# Redesigning a three-helix minibinder for an actinomycete cold-shock-domain protein

Some protein surfaces ask for two kinds of chemistry at once. This one has a greasy floor of leucine, valine, phenylalanine and tryptophan, edged with arginines, acids, an asparagine and a histidine. A binder must bury oil against the floor without stranding polar groups at the rim, and must match charges where it meets them.

The target is a CSD domain-containing protein from Actinomycetes. Cold-shock domains are best known for binding nucleic acids. Every structure and outcome here is computed, not measured, and the predictions may be mistaken.

Target sequence: MVSGRVVRFDSARGYGFIAPDHGGEDVFLHVNDMLIPESYVHTGTQVEFEIEDGDRGLKASSVRLAEGPDGKPLTPPRPAASHAGSADDDALCDVLSSAAFTREVTDILLESAPTLTGAQILQVRGALLQFAKNHGWTEG

Starting binder, 84 residues: SPEAKKIAKKKKKIKKSLKKLEKVLVPVIKQLPSPKEAIILIETVYKILMYYGKRAYSNEIRKFFAKQLDKLVDRLYAVVKANQ

The two are predicted to dock like this:
Amino acid sequence: MVSGRVVRFDSARGYGFIAPDHGGEDVFLHVNDMLIPESYVHTGTQVEFEIEDGDRGLKASSVRLAEGPDGKPLTPPRPAASHAGSADDDALCDVLSSAAFTREVTDILLESAPTLTGAQILQVRGALLQFAKNHGWTEG
Amino acid sequence: SPEAKKIAKKKKKIKKSLKKLEKVLVPVIKQLPSPKEAIILIETVYKILMYYGKRAYSNEIRKFFAKQLDKLVDRLYAVVKANQ
Repeated sequence: MVSGRVVRFDSARGYGFIAPDHGGEDVFLHVNDMLIPESYVHTGTQVEFEIEDGDRGLKASSVRLAEGPDGKPLTPPRPAASHAGSADDDALCDVLSSAAFTREVTDILLESAPTLTGAQILQVRGALLQFAKNHGWTEG
Repeated sequence: SPEAKKIAKKKKKIKKSLKKLEKVLVPVIKQLPSPKEAIILIETVYKILMYYGKRAYSNEIRKFFAKQLDKLVDRLYAVVKANQ
């Protein structure tokens, strides 16, 4: 059992890194290895976890909120900001248009990976769109 | 059973499509100027696929998709390490 602080976590990506309190290398964190909802995890969240030697180096397992002396989490959970979607967000399984999917993916790539060239964005976006079409995520 | 055949077909299709995606991503990752940019791209692609995959799949297919996506991410990180 090791304690540490999340130094980077992208809830949309579902992984990040933990800086152990004892020092050393940052430890990889994946949402599938968490015992708590990912909405409780952000930069600065204090966690307790086990270190495993994974194929890509150290990774965290059994990740949970660190507890204070009173048994309560040291880092208060902060729910993700509720972004009001349309009423249709509750109607899961609706198929997205190819144009809407393409726009959303393009925006994400430009915002998150701005060092990509335009050609690289088109290559990655094209492959993602093809995946989405093959699996019925989109139509059009 | 018919339900089991549908599940197996979806699983096979997911694996095949992720391999095709990998074939596009690997050359792009190798062209990036540093491991930092490559990790950002991998994380971004993971985010996109998990966001839409969680909405598109449920139960066993969702777990299978998440597992296959984790394996893809592992292989892409290995490409980044090898390219250093």

In the starting model, the binder's helix 1 lays Leu18, Leu21, Val24, Leu25 and Val28 along the target's Phe131, Ala127, Leu128, Val124 and Gln123. Helix 2 adds Ile48, Leu49 and Tyr52, while helix 3 contributes Phe65 and a few polar contacts. Each design below changes the best design so far, beginning with this one.

## K47E and Y52L

What do K47E and Y52L do to binding? Both sit on helix 2. Lys47 rests against the target's Arg13; Tyr52 packs on Leu96, Phe101 and Trp137 and hydrogen-bonds to Glu104. Together, the substitutions are predicted to weaken binding, so the starting binder remains the reference. Glu47 finds no lasting partner, and Leu52 keeps Phe101 and Trp137 but loses Leu96 and Glu104. Leucine is greasy but cannot hydrogen-bond through its side chain, which may be part of the cost.

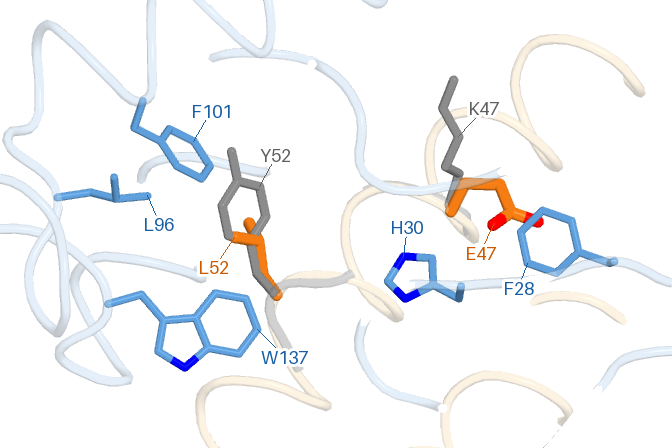
Y52L and K47E, with the old side chains in gray, the new ones in orange and target residues including Phe101 and Trp137 in blue. Throughout, dashed lines are the polar contacts of just the one model drawn; only those that persist from model to model count as bonds in the text.

## E37A, E43V and R55W

Is this trio on helix 2 an upgrade? Glu37 packs on the target's Thr115. Glu43 forms a salt bridge with Arg13, and its backbone hydrogen-bonds to Tyr15. Arg55 only grazes Leu92 and Cys93. The prediction is a sideways move, and the trio is not carried forward. Ala37 scarcely reaches Thr115, while Val43 and Trp55 hold nothing steadily. The binder also settles differently on the target, and the contacts don't show what offsets the lost salt bridge.

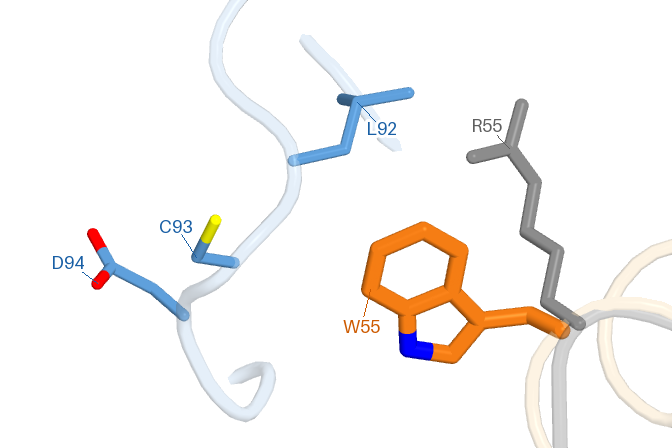
R55W near the target's Leu92, Cys93 and Asp94.

## K13R and Y46F

Good or bad for binding: K13R on helix 1 with Y46F on helix 2? Lys13 hydrogen-bonds to the backbone of the target's Asn134 and packs on Asn134 and His135. Tyr46 packs on Arg13, Gly14 and Tyr15. Neither good nor bad, by the model's reckoning, and the starting binder stays in place. Arg13 of the binder keeps the hydrogen bond, as its shared positive charge and polarity might suggest, though the packing goes. Phe46 is left with a faint touch on Asp10.

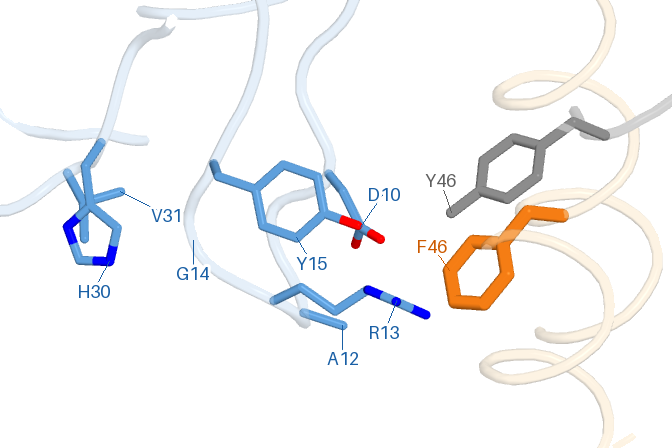
Y46F beside target residues including Arg13, Gly14 and Tyr15.

## Q31F and L41A

Does this pair represent an improvement? Gln31, at the end of helix 1, hydrogen-bonds to the target's Gln120. Leu41, on helix 2, packs on Leu116 and Val124. Predicted binding is neither better nor worse, so neither substitution is kept. Phe31 and Ala41 make only light contact, but the binder's Ile48 now also packs on Leu109, which may make up for some of the loss.

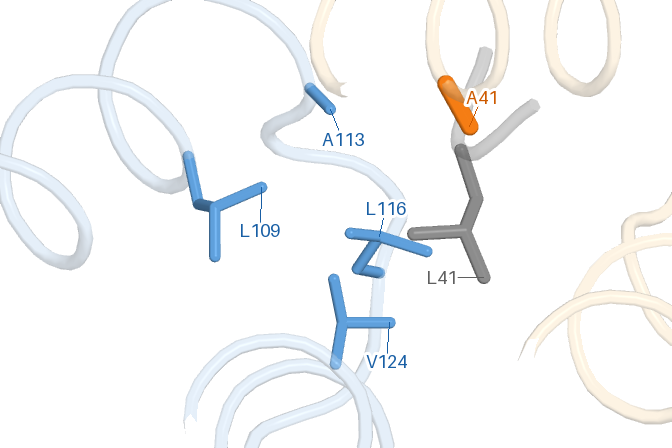
L41A among the target's Leu109, Ala113, Leu116 and Val124.

## I40L, L49H and D70W

Could you order this one without worrying about losing binding? On helix 2, Ile40 packs on the target's Ala113 and Leu49 on Leu128, Phe131 and Trp137. On helix 3, Asp70 hydrogen-bonds to His30 and Asn32. No: binding is expected to drop a long way, and the starting binder stands. His49 keeps all three neighbors, but Leu40 merely brushes Ser112, Trp70 holds nothing, and the binder shifts. Polar histidine in a greasy pocket is a plausible cost, though three changes came together.

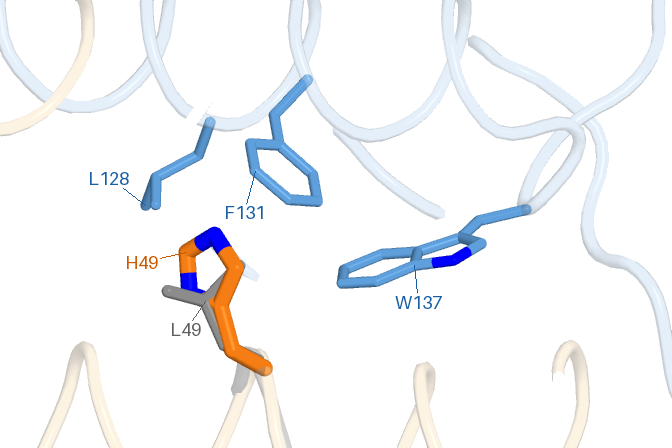
L49H against the target's Leu128, Phe131 and Trp137.

## S17T and L41H

Could S17T and L41H give the binder a tighter hold? Ser17, on helix 1, hydrogen-bonds to the target's His135 and packs on it and on Phe131. Leu41 packs on Leu116 and Val124. The model predicts a looser hold, so both are dropped. Thr17 keeps the hydrogen bond and His41 keeps both neighbors, so the contacts explain little. Putting polar histidine beside leucine and valine may contribute.

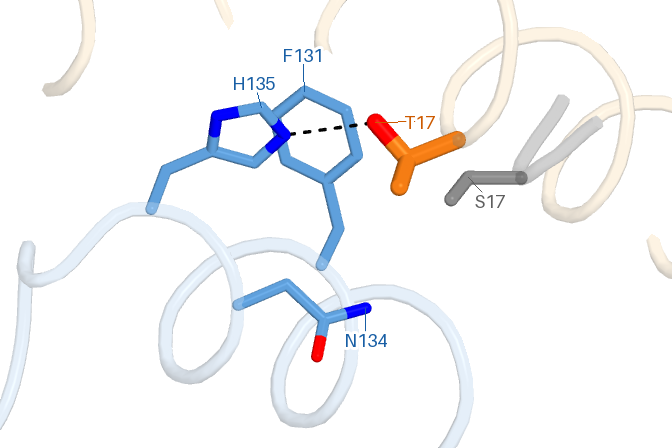
S17T near the target's Phe131, Asn134 and His135.

## S17L and I48L

What does this all-leucine pair do to binding? Ser17 has the His135 contacts just described; Ile48, on helix 2, packs on the target's Val105, Ile108 and Leu128. Binding is predicted to weaken greatly, and the starting binder remains the best. Leu17 packs on Phe131, Asn134 and His135 but cannot replace the hydrogen bond, while Leu48 loses Leu128. Either could matter, and the binder's shifted position blurs the picture further.

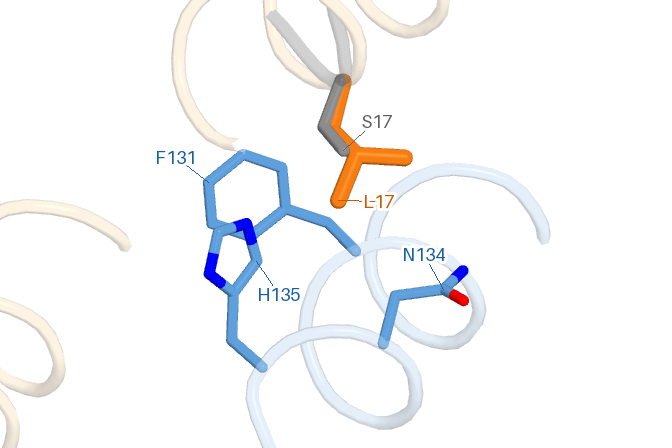
S17L beside the target's Phe131, Asn134 and His135.

## K54H and A56I

Is this pair an upgrade over the best design so far? Lys54, near the end of helix 2, touches nothing steadily. Ala56, in the loop that follows, packs on the target's Trp137. It's a sideways move in the prediction, and nothing is carried forward. His54 is equally idle, and Ile56 still meets only Trp137, so the extra greasy bulk brings no new neighbor there. Elsewhere, Glu43 picks up Phe17.

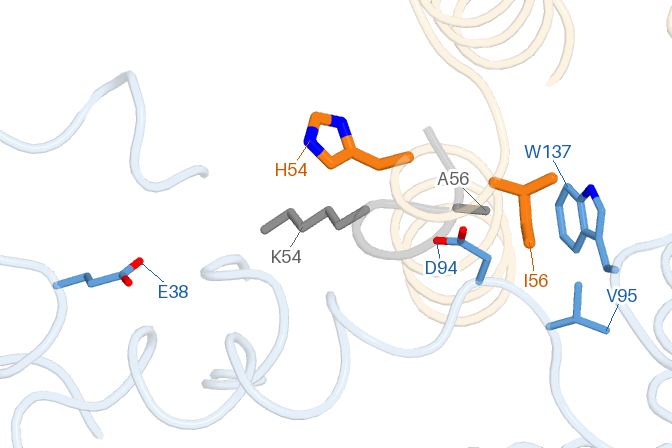
A56I and K54H, with the target's Asp94, Val95 and Trp137 nearby.

## Q31T, L49F and Y57M

Good or bad: Q31T, L49F and Y57M together? Gln31 hydrogen-bonds to the target's Gln120, and Leu49 packs on Leu128, Phe131 and Trp137. Tyr57, in the loop, packs on Trp137 and hydrogen-bonds to it and His135. Bad, the model predicts, so the starting binder stays. Thr31 and Phe49 keep their contacts, while Met57 keeps only the packing. Asp70 even gains a salt bridge with Arg56. What remains doesn't clearly account for the decline.

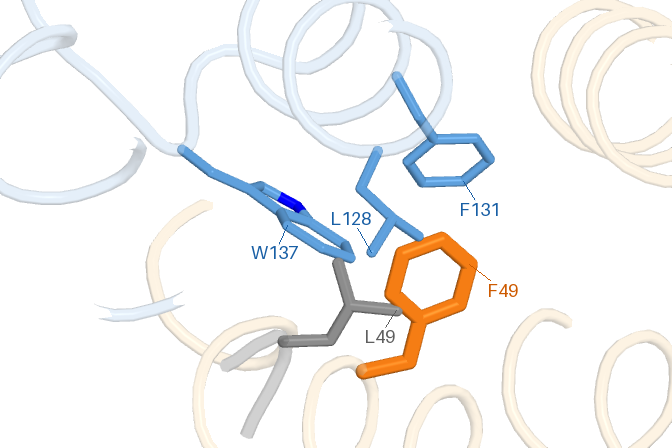
L49F against the target's Leu128, Phe131 and Trp137.

## K6R, S17D and Y57Q

Does this design represent an improvement? Lys6, on helix 1, has no steady contact. Ser17 packs on the target's Phe131 and His135 and hydrogen-bonds to His135, and Tyr57 has its bonds to His135 and Trp137. Yes, a predicted improvement, and all three substitutions carry forward. Asp17 keeps the old contacts and adds a hydrogen bond to Asn134. Its negative charge may suit His135, which can carry a positive one. Arg6 and Gln57 touch nothing steadily, and the trio's gain can't be divided among them.

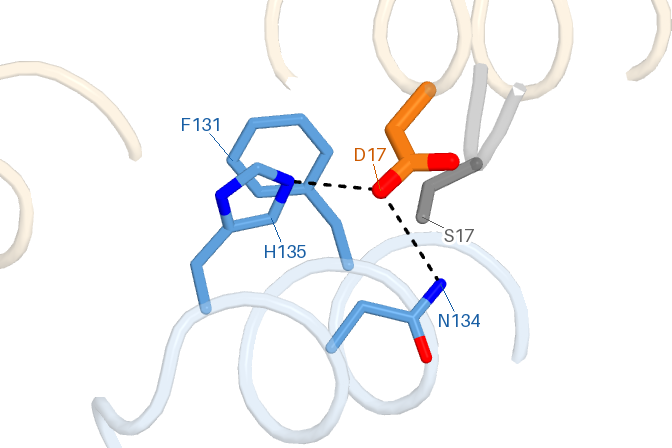
S17D beside the target's Phe131, Asn134 and His135.

## E43Q and L49A

Can this pair be ordered without fear of losing binding? In the new best design, Glu43 only skims the target's Thr43, while Leu49 still packs on Leu128, Phe131 and Trp137. No, binding likely drops, and the pair is set aside. Gln43 has no steady contact, and Ala49 scarcely meets Trp137. Alanine is probably too small to cover this greasy patch, even though Lys13 and Asp74 gain polar contacts elsewhere.

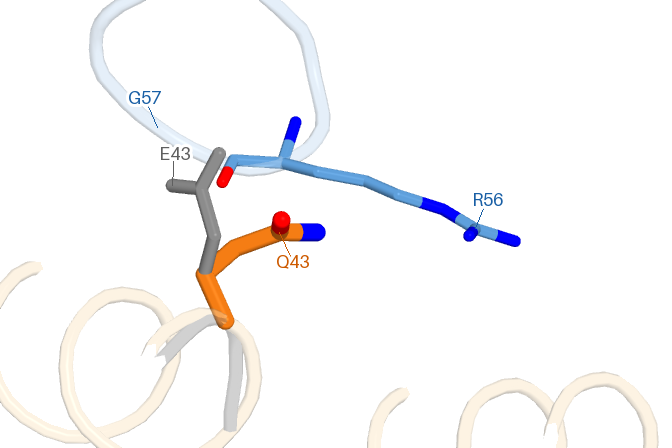
E43Q, with the target's Arg56 and Gly57.

## E37Y, I48L and Y51N

Could these three helix 2 substitutions tighten the hold? Glu37 packs on the target's Thr115, Ile48 on Val105, Ile108 and Leu128, and Tyr51 on nothing steady. No: a much looser hold is predicted, and the best design is unchanged. Tyr37 keeps Thr115 and Asn51 gains Leu92, but Leu48 again loses Leu128. That lost greasy contact may contribute, though no design tests I48L alone.

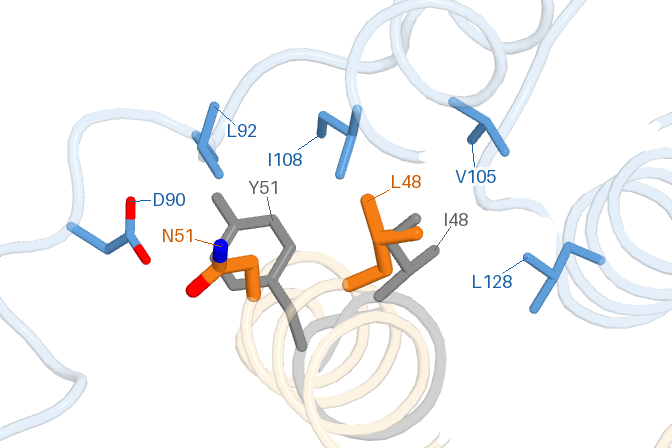
I48L and Y51N near the target's Leu92, Val105, Ile108 and Leu128.

## K54R and A56F

What do K54R and A56F do to binding? In the best design so far, neither Lys54 nor Ala56 has a steady partner on the target. Together they are predicted to strengthen binding, and both are carried forward. Phe56 now packs on His135 and Trp137, Arg54 brushes Ala87, and the binder's Arg55 gains Leu96 as the binder shifts. A large aromatic side chain probably suits Trp137 better than a small alanine, though K54R may also help.

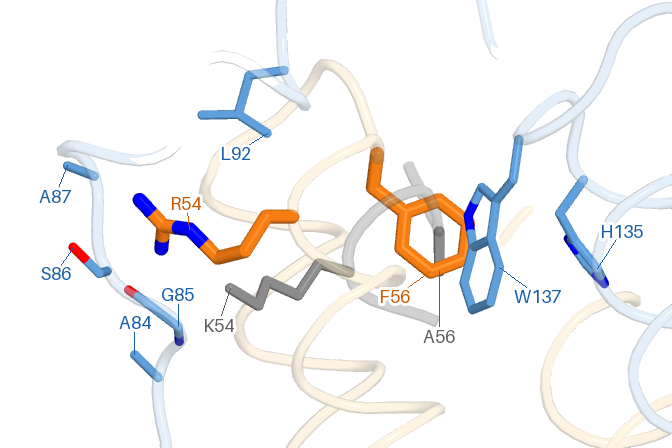
K54R and A56F, with target residues including Ala87, His135 and Trp137.

## Y46E and Y51H

Is this helix 2 pair an upgrade? Tyr46 now packs on the target's Arg13, and Tyr51 on Asp89. The model calls it a sideways move, so both tyrosines stay. Glu46 forms a salt bridge with Arg13, as opposite charges allow, and His51 trades Asp89 for Leu92. One set of contacts seems to stand in for another.

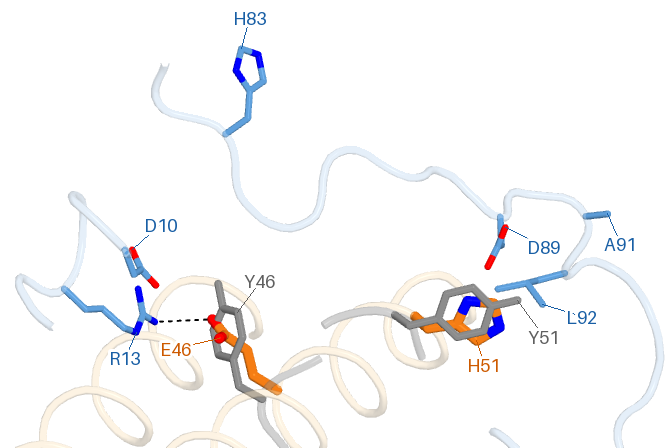
Y46E and Y51H near target residues including Arg13, Asp89 and Leu92.

## L21M and D70E

Good or bad: L21M on helix 1 with D70E on helix 3? Leu21 packs on the target's Ala127 and Leu128; Asp70 now forms a salt bridge with Arg13. Neither, according to the prediction, and the best design is kept as it was. Met21 is also greasy, and it adds Phe131 to its neighbors. Glu70 keeps the charge but loses the contact, so the gain and the loss may roughly cancel.

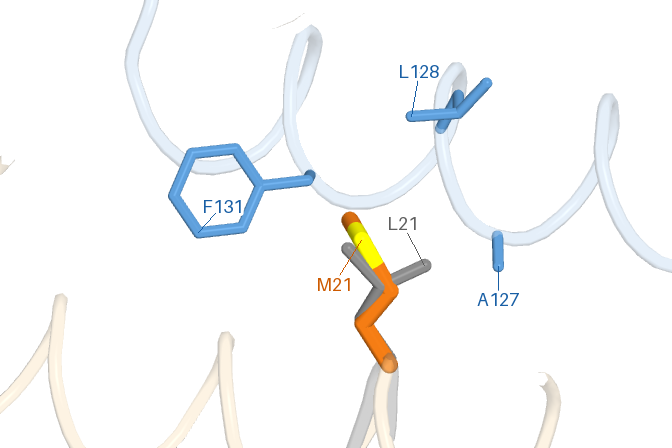
L21M among the target's Ala127, Leu128 and Phe131.

## I40T, Y52F and V73A

Does this design improve binding? Ile40 packs on the target's Arg8 and Ala113. Tyr52 packs on Leu96, Phe101 and Trp137 and hydrogen-bonds to Glu104. Val73, on helix 3, packs on Arg13. No, a regression is predicted, and none of the three is adopted. Phe52 keeps its greasy neighbors but, without a hydroxyl, loses Glu104. Thr40 loses Arg8 and Ala73 loses Arg13, so the blame can't be assigned to one change.

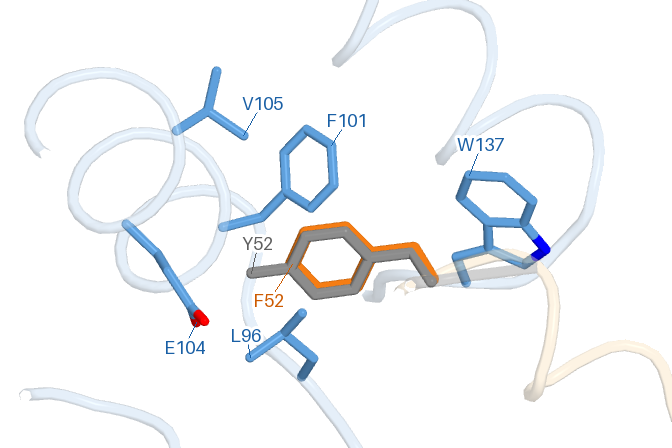
Y52F, with target residues including Leu96, Phe101, Glu104 and Trp137.

## The best design overall

The design that introduced K54R and A56F finishes as the best. It differs from the start by K6R, S17D, K54R, A56F and Y57Q, and is predicted to bind far better.

Final sequence: SPEAKRIAKKKKKIKKDLKKLEKVLVPVIKQLPSPKEAIILIETVYKILMYYGRRFQSNEIRKFFAKQLDKLVDRLYAVVKANQ

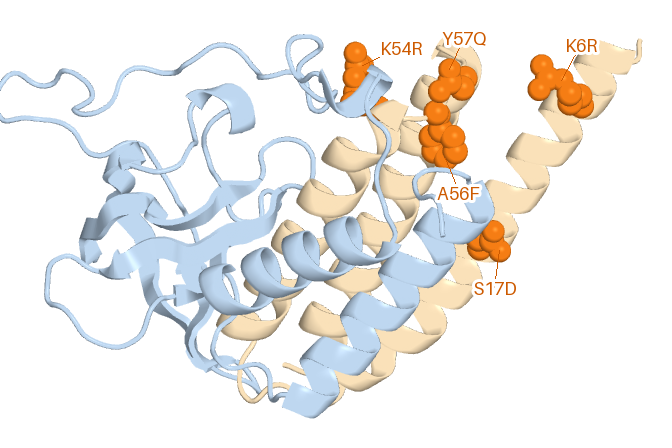
The whole final complex, with the target in pale blue, the binder in pale orange and the changed side chains as orange spheres.

## What this target wants from a binder

The predictions favor a continuous greasy face. On helix 1, Leu18, Leu21, Val24, Leu25 and Val28 cover the target's Phe131, Leu128, Ala127 and Val124; only position 21 was tested, and it tolerates methionine. On helix 2, Ile48 and Leu49 fill the center. Every design that changed either one lost predicted binding, whether position 49 became histidine, phenylalanine or alanine, though always alongside other substitutions.

Position 52 appears to want both an aromatic ring and a hydroxyl: leucine and phenylalanine each lost the bond to Glu104 in weaker designs. Position 56 favors a large aromatic against Trp137 and His135, since isoleucine brought no gain in an earlier version.

At the polar rim, position 17 favors aspartate facing Asn134 and His135; threonine and leucine both came with losses. Near the target's Arg13, an acid at position 70 makes a sensible partner, but losing that contact carried no clear penalty. Position 46 is forgiving, accepting phenylalanine or glutamate.

The things to avoid are polar or undersized side chains in the greasy center, and greasy replacements that give up a hydrogen bond at its edge. Since substitutions always came in groups, these remain leanings, best tested one at a time.